An exposed β-strand poses an awkward chemical problem: its backbone needs hydrogen-bond partners in exact register, while its polar side chains are already well served by water. The target, curli assembly protein CsgC from Salmonella arizonae, offers such a strand, rich in glutamine.

Target sequence: ALSNQITFITTQQGDIYTVIPQVILSEPCVCQVQILSVRNGTWGQSHTQQKQTLSLPANQPIELSRLSVNISSEDSVKIILTVSNGQSLHLSQQWPSSAR

Starting binder: SEEEEKEIKKEIEKNVKEAIENFMKQAKITKKMVKKRMKEEEPESEEDEKEVVLPQEFTLTHHFKNGRTIEVTMTMKLKRGGSVTIERTQRESN

Here is the predicted structure of the unmutated complex.
């Protein structure tokens, strides 16, 4: 049996990262999916937030998004993905997985 | 200084463009998921084709070191017939 989890597939070409969050659920869900990102850069800080409702099937990996971000050596980016049904299901995972 | 302001504007344009491109990619993924579900629920009329399904909201806020803030908001409306509309607003404040 599969447990509820969020994973990130990451590829990198130079300073450009492609981040693909995926979710595996044990039961079907009409869920709120929220993506938050915080960028700290030379010129300031950016916050982005995107919210959507998705009907997600169970027991298979589902690609939730494809994010391309340019992260130069002077910048940092943190992405938080949240999947919730407003009741007992609440999943959250950050990228990069090791917070600093 | 004028050179510092020019670099700040360039950085804003880059970050906003990147965020918009990511939003558009997400909209395509969402549309694909919704279309797969809609094959089981075909629209019965032209009014059903215009029904908004699963609206998405996006907000970008950039806080400059000089205290200025820019906020960009986008709302995507995916309609049952498969069309997509996007509304965008932008505000700046101190």
């Amino acid at each position: 049996a599969l447990s509820n989890q969020i994973t990130f597939i990451t590829t990198q070409q130079g300073d450009i990262y492609t981040v693909i969050p995926q979710v595996i659920l044990s039961e079907p869900c009409v869920c709120q999916v929220q993506i938050l990102s915080v960028r700290n850069g030379t010129w300031g800080q950016s916050h982005t937030q995107q919210k959507q409702t998705l009907s997600l099937p169970a027991n298979q990996p589902i690609e939730l998004s494809r994010l391309s971000v340019n992260i130069s050596s002077e910048d940092s980016v943190k992405i938080i993905l949240t999947v919730s049904n407003g009741q007992s299901l609440h999943l959250s995972q950050q990228w990069p997985s090791s917070a600093r | 200084s004028e050179e510092e302001e020019k670099e700040i504007k360039k950085e804003i344009e880059k970050n906003v463009k990147e965020a918009i491109e990511n939003f558009m990619k997400q909209a395509k993924i969402t549309k694909k998921m919704v279309k797969k579900r809609m094959k089981e629920e075909e629209p019965e009329s032209e009014e059903d084709e215009k029904e908004v399904v699963l609206p998405q909201e996006f907000t970008l806020t950039h806080h400059f070191k000089n205290g200025r803030t820019i906020e960009v908001t986008m709302t995507m409306k995916l309609k049952r017939g498969g069309s997509v509309t996007i509304e965008r607003t932008q505000r700046e404040s101190n």

All structures and binding effects here are computed, not measured. The starting binder pairs its first strand with target residues Gln45 to Lys51 and lays its first helix alongside, reaching from target Trp43 past Ser68 to Ser55.

## Mutant 1

The first replacements are N15H/R37Q/T59Q. Binder Asn15 grazes target Arg39 and Ser46, binder Arg37 hydrogen-bonds to the backbone of target Ser55, and binder Thr59 pairs with target Gln49.

For this mutant, predicted binding is steady, so the starting design stays. His15 rests against target Arg39 and Trp43, Gln37 loses contact, and Gln59 keeps the backbone pairing. Gains and losses may cancel, or each may matter little.

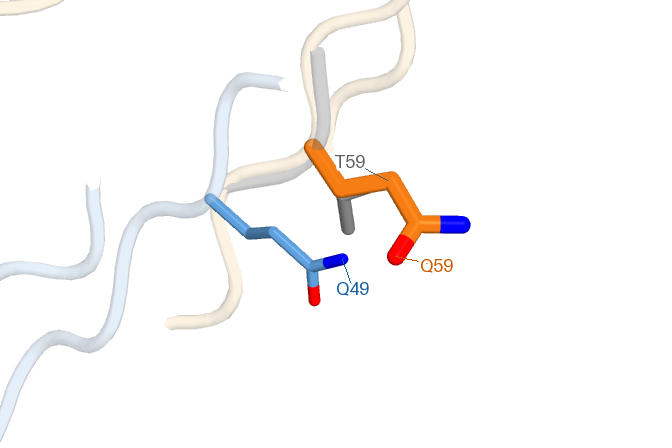
T59Q beside target Gln49, with the old side chain gray, the new one orange and the target blue. Dashes in these pictures mark polar contacts in a single prediction; the text goes by what most predictions agree on, which may be fewer bonds.

## Mutant 2

N15H/P55K/S83E again replaces the lightly engaged binder Asn15, along with Pro55 and Ser83, strand residues with no lasting target contact.

The binder is now predicted to bind more readily, and this becomes the best design so far. His15 lies against target Arg39 and Trp43, Lys55 brushes target Lys51 to Thr53, and Glu83 stays clear. Removing proline may favor a regular pairing strand, but no replacement can be credited alone.

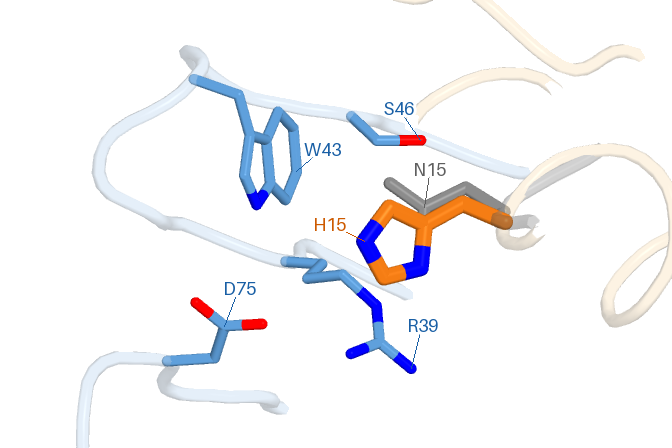
N15H among target Arg39, Trp43, Ser46 and Asp75.

## Mutant 3

H15F/N22D/E57D alters binder His15, which touches target Arg39 and Trp43; binder Asn22, which meets target Leu67 and hydrogen-bonds to the Ser68 backbone; and binder Glu57, which forms a salt bridge with target Lys51.

With these replacements, predicted binding suffers, and they are dropped. Phe15 moves to target Ser46, Asp22 disengages, and Asp57 retains only backbone pairing. One plausible cause is that aspartate, lacking asparagine's hydrogen-bond donor and carrying a charge, prefers water to this surface.

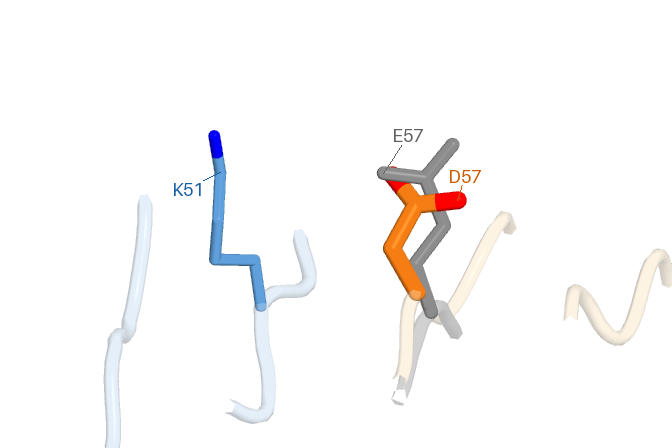
E57D beside target Lys51.

## Mutant 4

N22I/F23L/Q56V replaces binder Asn22 at target Leu67 and Ser68, binder Phe23, which skims target Gln50, and binder Gln56, which leans on target Gln52.

For this set, modelled binding holds level, and nothing is kept. Ile22 loses the hydrogen bond but still touches target Leu67, Leu23 remains marginal, and Val56 covers target Gln50 and Gln52. Nonpolar packing may be an adequate substitute at position 22.

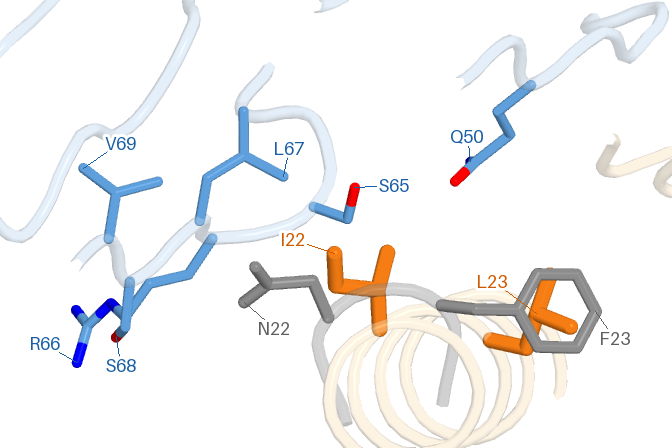
N22I/F23L near target Gln50 and Ser65 to Val69.

## Mutant 5

I29E/K31R/R37Q lies within the binder's first helix. Ile29 sits against target Glu63, Ser65 and Arg66; binder Lys31 has no partner; and binder Arg37 hydrogen-bonds to target Ser55.

So altered, the binder is expected to bind more readily and becomes the best design so far. Glu29 touches target Ser65 and hydrogen-bonds to the Arg66 backbone, while binder Gln37 bonds to the backbone of target Ser55. Binder Arg31 stays free. Polar groups may suit this exposed backbone, though their separate effects are unresolved.

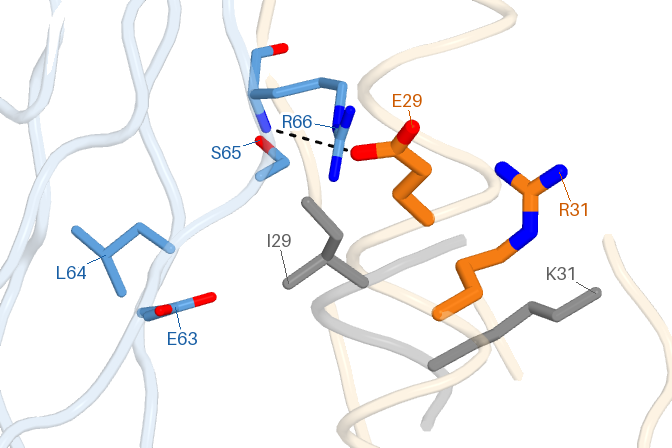
I29E/K31R with target Glu63 to Arg66.

## Mutant 6

In T30V/D48E/Q90E, binder Thr30 starts in faint contact with target Gln52, Leu54 and Ser65. Binder Asp48, in the second helix, and Gln90, in the third strand, lie outside the interface.

Here, predicted binding is essentially unaffected, and the set is left behind. Val30 settles against target Gln52, while neither glutamate engages. Valine resembles threonine in shape, which may explain the tolerance.

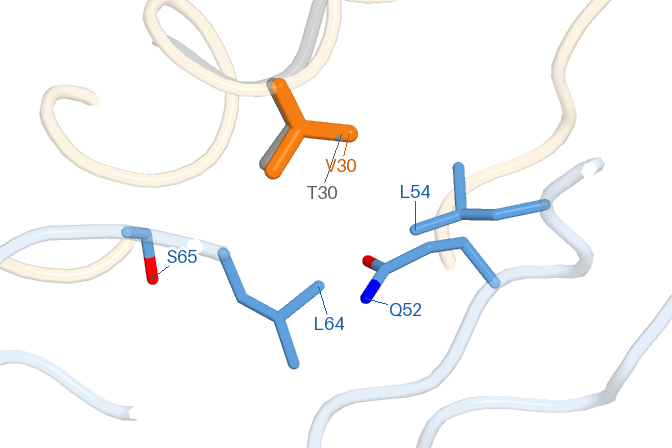
T30V near target Gln52, Leu54, Leu64 and Ser65.

## Mutant 7

K14M/D48E/T75I changes binder Lys14 and Asp48 in the helices and Thr75 in the second strand. None holds on to the target.

For this combination, computed binding is about the same, so it is not adopted. The new side chains also make no lasting contact, probably explaining the lack of effect.

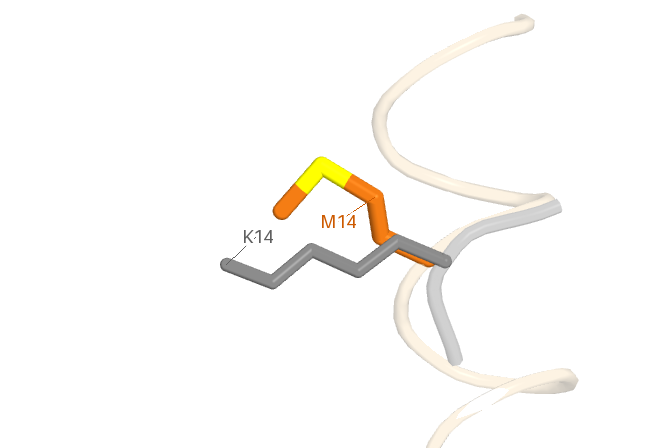
K14M, with no target residue close enough to draw.

## Mutant 8

H15F/K28E/Q37R replaces binder His15, now against target Trp43; the unengaged binder Lys28; and binder Gln37, bonded to the backbone of target Ser55.

The binder is predicted to bind as before, and the best design so far stands. Phe15 contacts target Arg39 and Ser46, Glu28 stays free, and Arg37 preserves the backbone bond. Phenylalanine therefore seems tolerable, making it a less likely culprit in mutant 3.

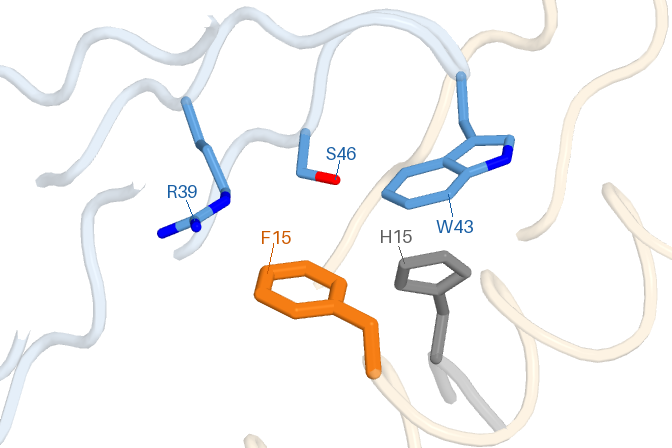
H15F among target Arg39, Trp43 and Ser46.

## Mutant 9

Next comes E11Q/E29I/T59L. Binder Glu11 grazes target Trp43, binder Glu29 engages target Ser65 and Arg66, and binder Thr59 pairs with target Gln49.

In this case, modelled binding hardly changes, and nothing carries forward. Gln11 rests on target Trp43, Leu59 keeps the pairing, and Ile29 touches target Ser65 and Arg66 without the hydrogen bond. That bond alone thus seems unlikely to explain mutant 5.

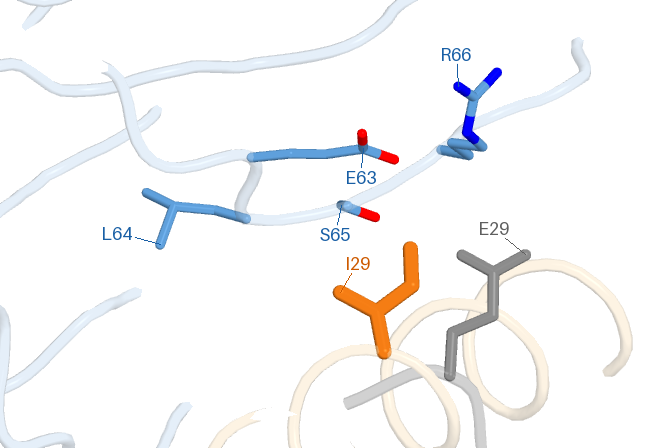
E29I beside target Glu63 to Arg66.

## Mutant 10

Q56V/E57S/R91Q replaces binder Gln56, hydrogen-bonded to target Gln52; binder Glu57, salt-bridged to target Lys51; and binder Arg91, which has no partner.

For these replacements, expected binding is steady, and they are set aside. Val56 meets target Gln50, Ser57 keeps the backbone pairing without the salt bridge, and Gln91 remains free. The backbone probably matters more than the charge at position 57.

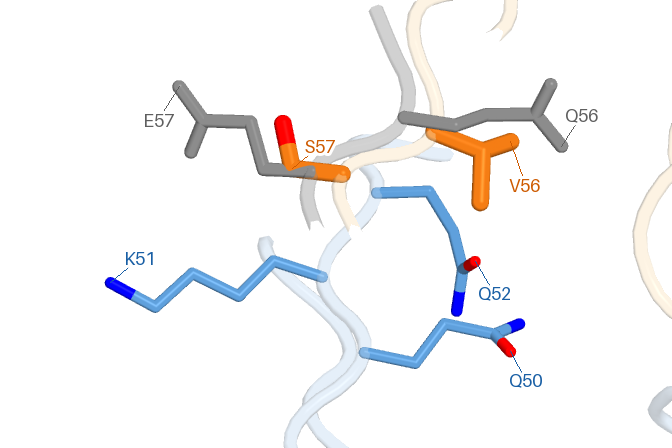
Q56V/E57S opposite target Gln50, Lys51 and Gln52.

## Mutant 11

E29T/R31K/T59R revisits binder Glu29 at target Ser65 and Arg66, the unengaged binder Arg31, and binder Thr59 opposite target Gln49.

This binder is predicted to bind much as before and is not retained. Thr29 keeps contact with target Ser65, Lys31 stays free, and Arg59 still pairs with target Gln49. A bond between backbones can apparently accommodate very different side chains.

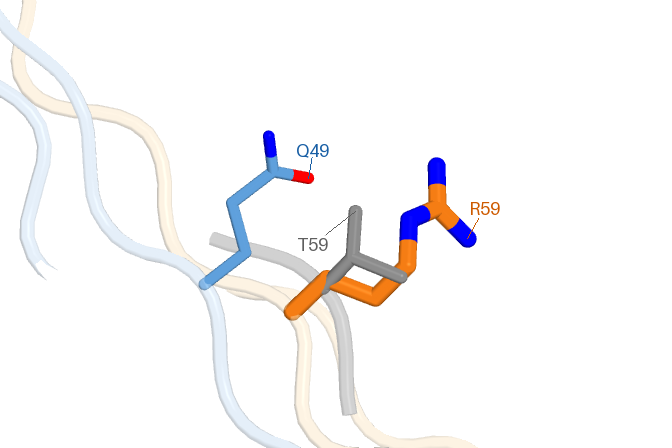
T59R opposite target Gln49.

## Mutant 12

K14M/T30V/T75I/Q90E combines replacements from mutants 6 and 7, without D48E. Of the old binder residues, only Thr30 even brushes the target, at Gln52, Leu54 and Ser65.

With this combination, predicted binding improves, giving a new best design so far. No new side chain makes lasting contact, but the binder shifts. Its Glu4 and Glu7 settle on target Trp43 as its His15 leaves, and its Glu11 forms a salt bridge with target Arg39. The benefit may come through this repositioning; contacts at the replaced positions do not explain it.

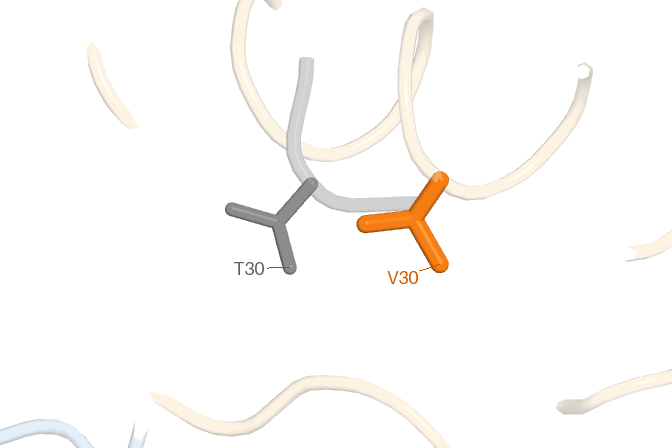
T30V, with the old binder laid onto the new pose and no target residue close enough to draw.

## Mutant 13

N22D/I75T/R91K replaces binder Asn22, which now touches target Ser65 and hydrogen-bonds to the Arg66 backbone, plus the unengaged binder Ile75 and Arg91.

For this mutant, predicted binding is lower, and it is discarded. Asp22 only grazes target Ser68, binder Thr75 and Lys91 stay free, and the start of the first helix leaves target Trp43. As in mutant 3, aspartate seems a poor fit, although the accompanying replacements may contribute.

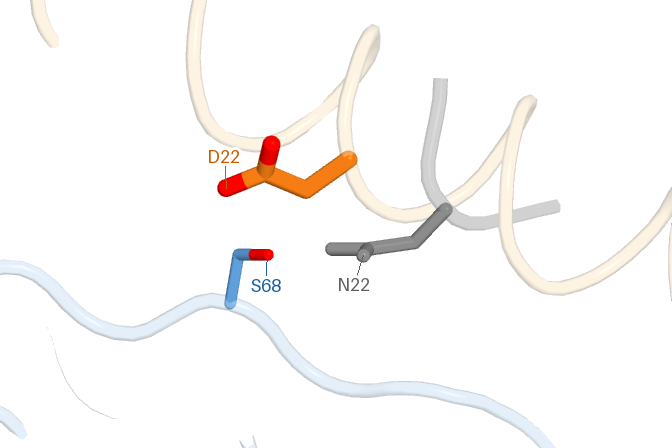
N22D near target Ser68, with the old binder laid onto the new pose.

## Mutant 14

L54V/T59E/G81D changes binder Leu54, which skims the target's Thr53 and Leu54; binder Thr59, paired with target Gln49; and binder Gly81, in a loop outside the interface.

Here, computed binding is largely unaffected, and the best design so far stays. Val54 and Asp81 have no stable partners, while Glu59 maintains the pairing. Binder Glu21 gains a salt bridge to target Arg66, perhaps too exposed to water to add much.

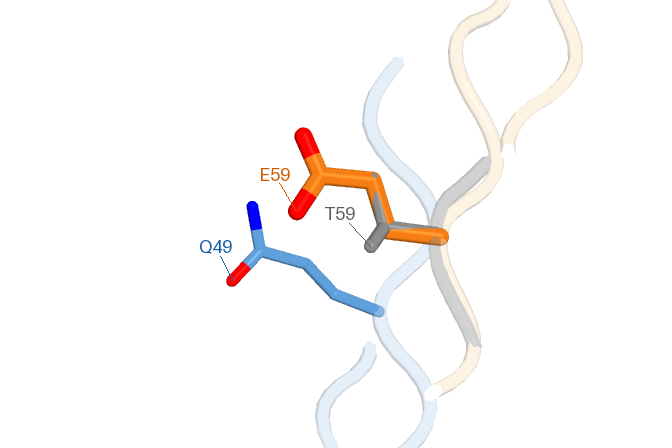
T59E opposite target Gln49.

## Mutant 15

Q26Y/F58N/T59H replaces binder Gln26, hydrogen-bonded to target Gln52; binder Phe58, resting on target Gln50; and binder Thr59, paired with target Gln49.

For this set, modelled binding stays level, so it is not kept. Tyr26 spreads over target Gln52, Leu54 and Leu64 and bonds to the Ser65 backbone. Binder Asn58 hydrogen-bonds to target Gln50, and binder His59 keeps the pairing. The new interactions may simply compensate for the old.

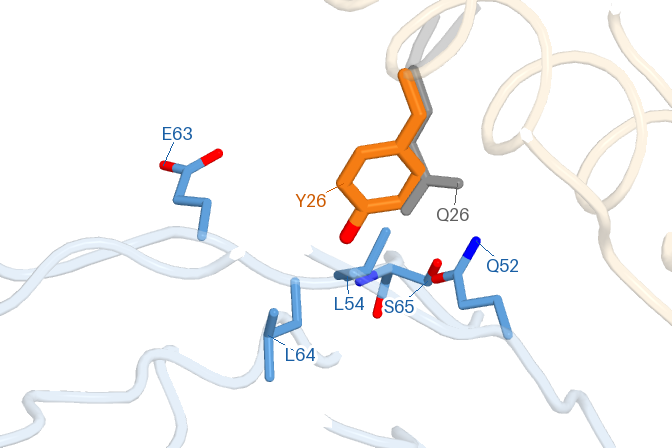
Q26Y among target Gln52, Leu54 and Glu63 to Ser65.

## What the target wants

The best design overall is mutant 12, which accumulates N15H/P55K/S83E, I29E/K31R/R37Q and K14M/T30V/T75I/Q90E. It is predicted to bind far better than the start, with a confidently modelled interface.

Final binder: SEEEEKEIKKEIEMHVKEAIENFMKQAKEVRKMVKKQMKEEEPESEEDEKEVVLKQEFTLTHHFKNGRTIEVTMIMKLKRGGEVTIERTERESN

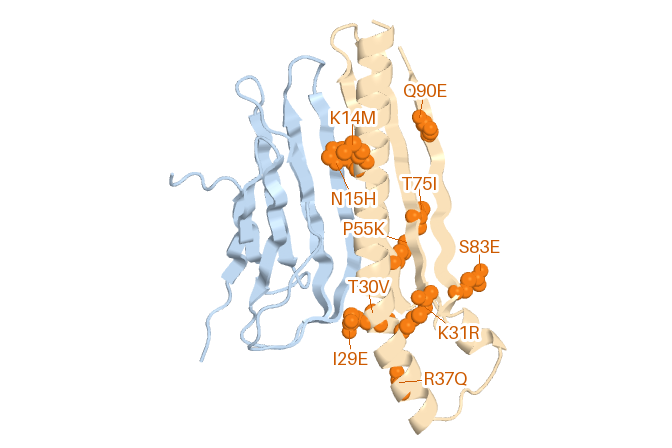
The final complex, with the target pale blue, the binder pale orange and side chains that differ from the start as orange spheres.

The predictions favor a binder strand whose positions 57, 59, 61 and 63 pair with the backbones of target Lys51, Gln49, His47 and Gln45. Position 59 accepts polar, nonpolar and charged side chains, and the salt bridge from 57 appears dispensable. Between these positions, binder Phe58 covers target Gln50 (asparagine also serves), while the unvaried Leu60 and His62 respectively pack against target Thr48 and hydrogen-bond to target Ser46.

Along the helix, the favored design sets Glu4, Glu7 and Ile8 against target Trp43 and an acidic residue at 11 beside target Arg39. Binder Glu18, Asn22 and Gln26 supply hydrogen bonds to target Ser68, Arg66 and Gln52, respectively. The clearest thing to avoid is aspartate at 22, shared by both mutants with weaker predicted binding, though never tested alone; neutral asparagine or isoleucine appears acceptable. Finally, the predictions favor judging replacements in combination, since added contacts often bring no gain, and residues outside the interface may change how the whole binder sits.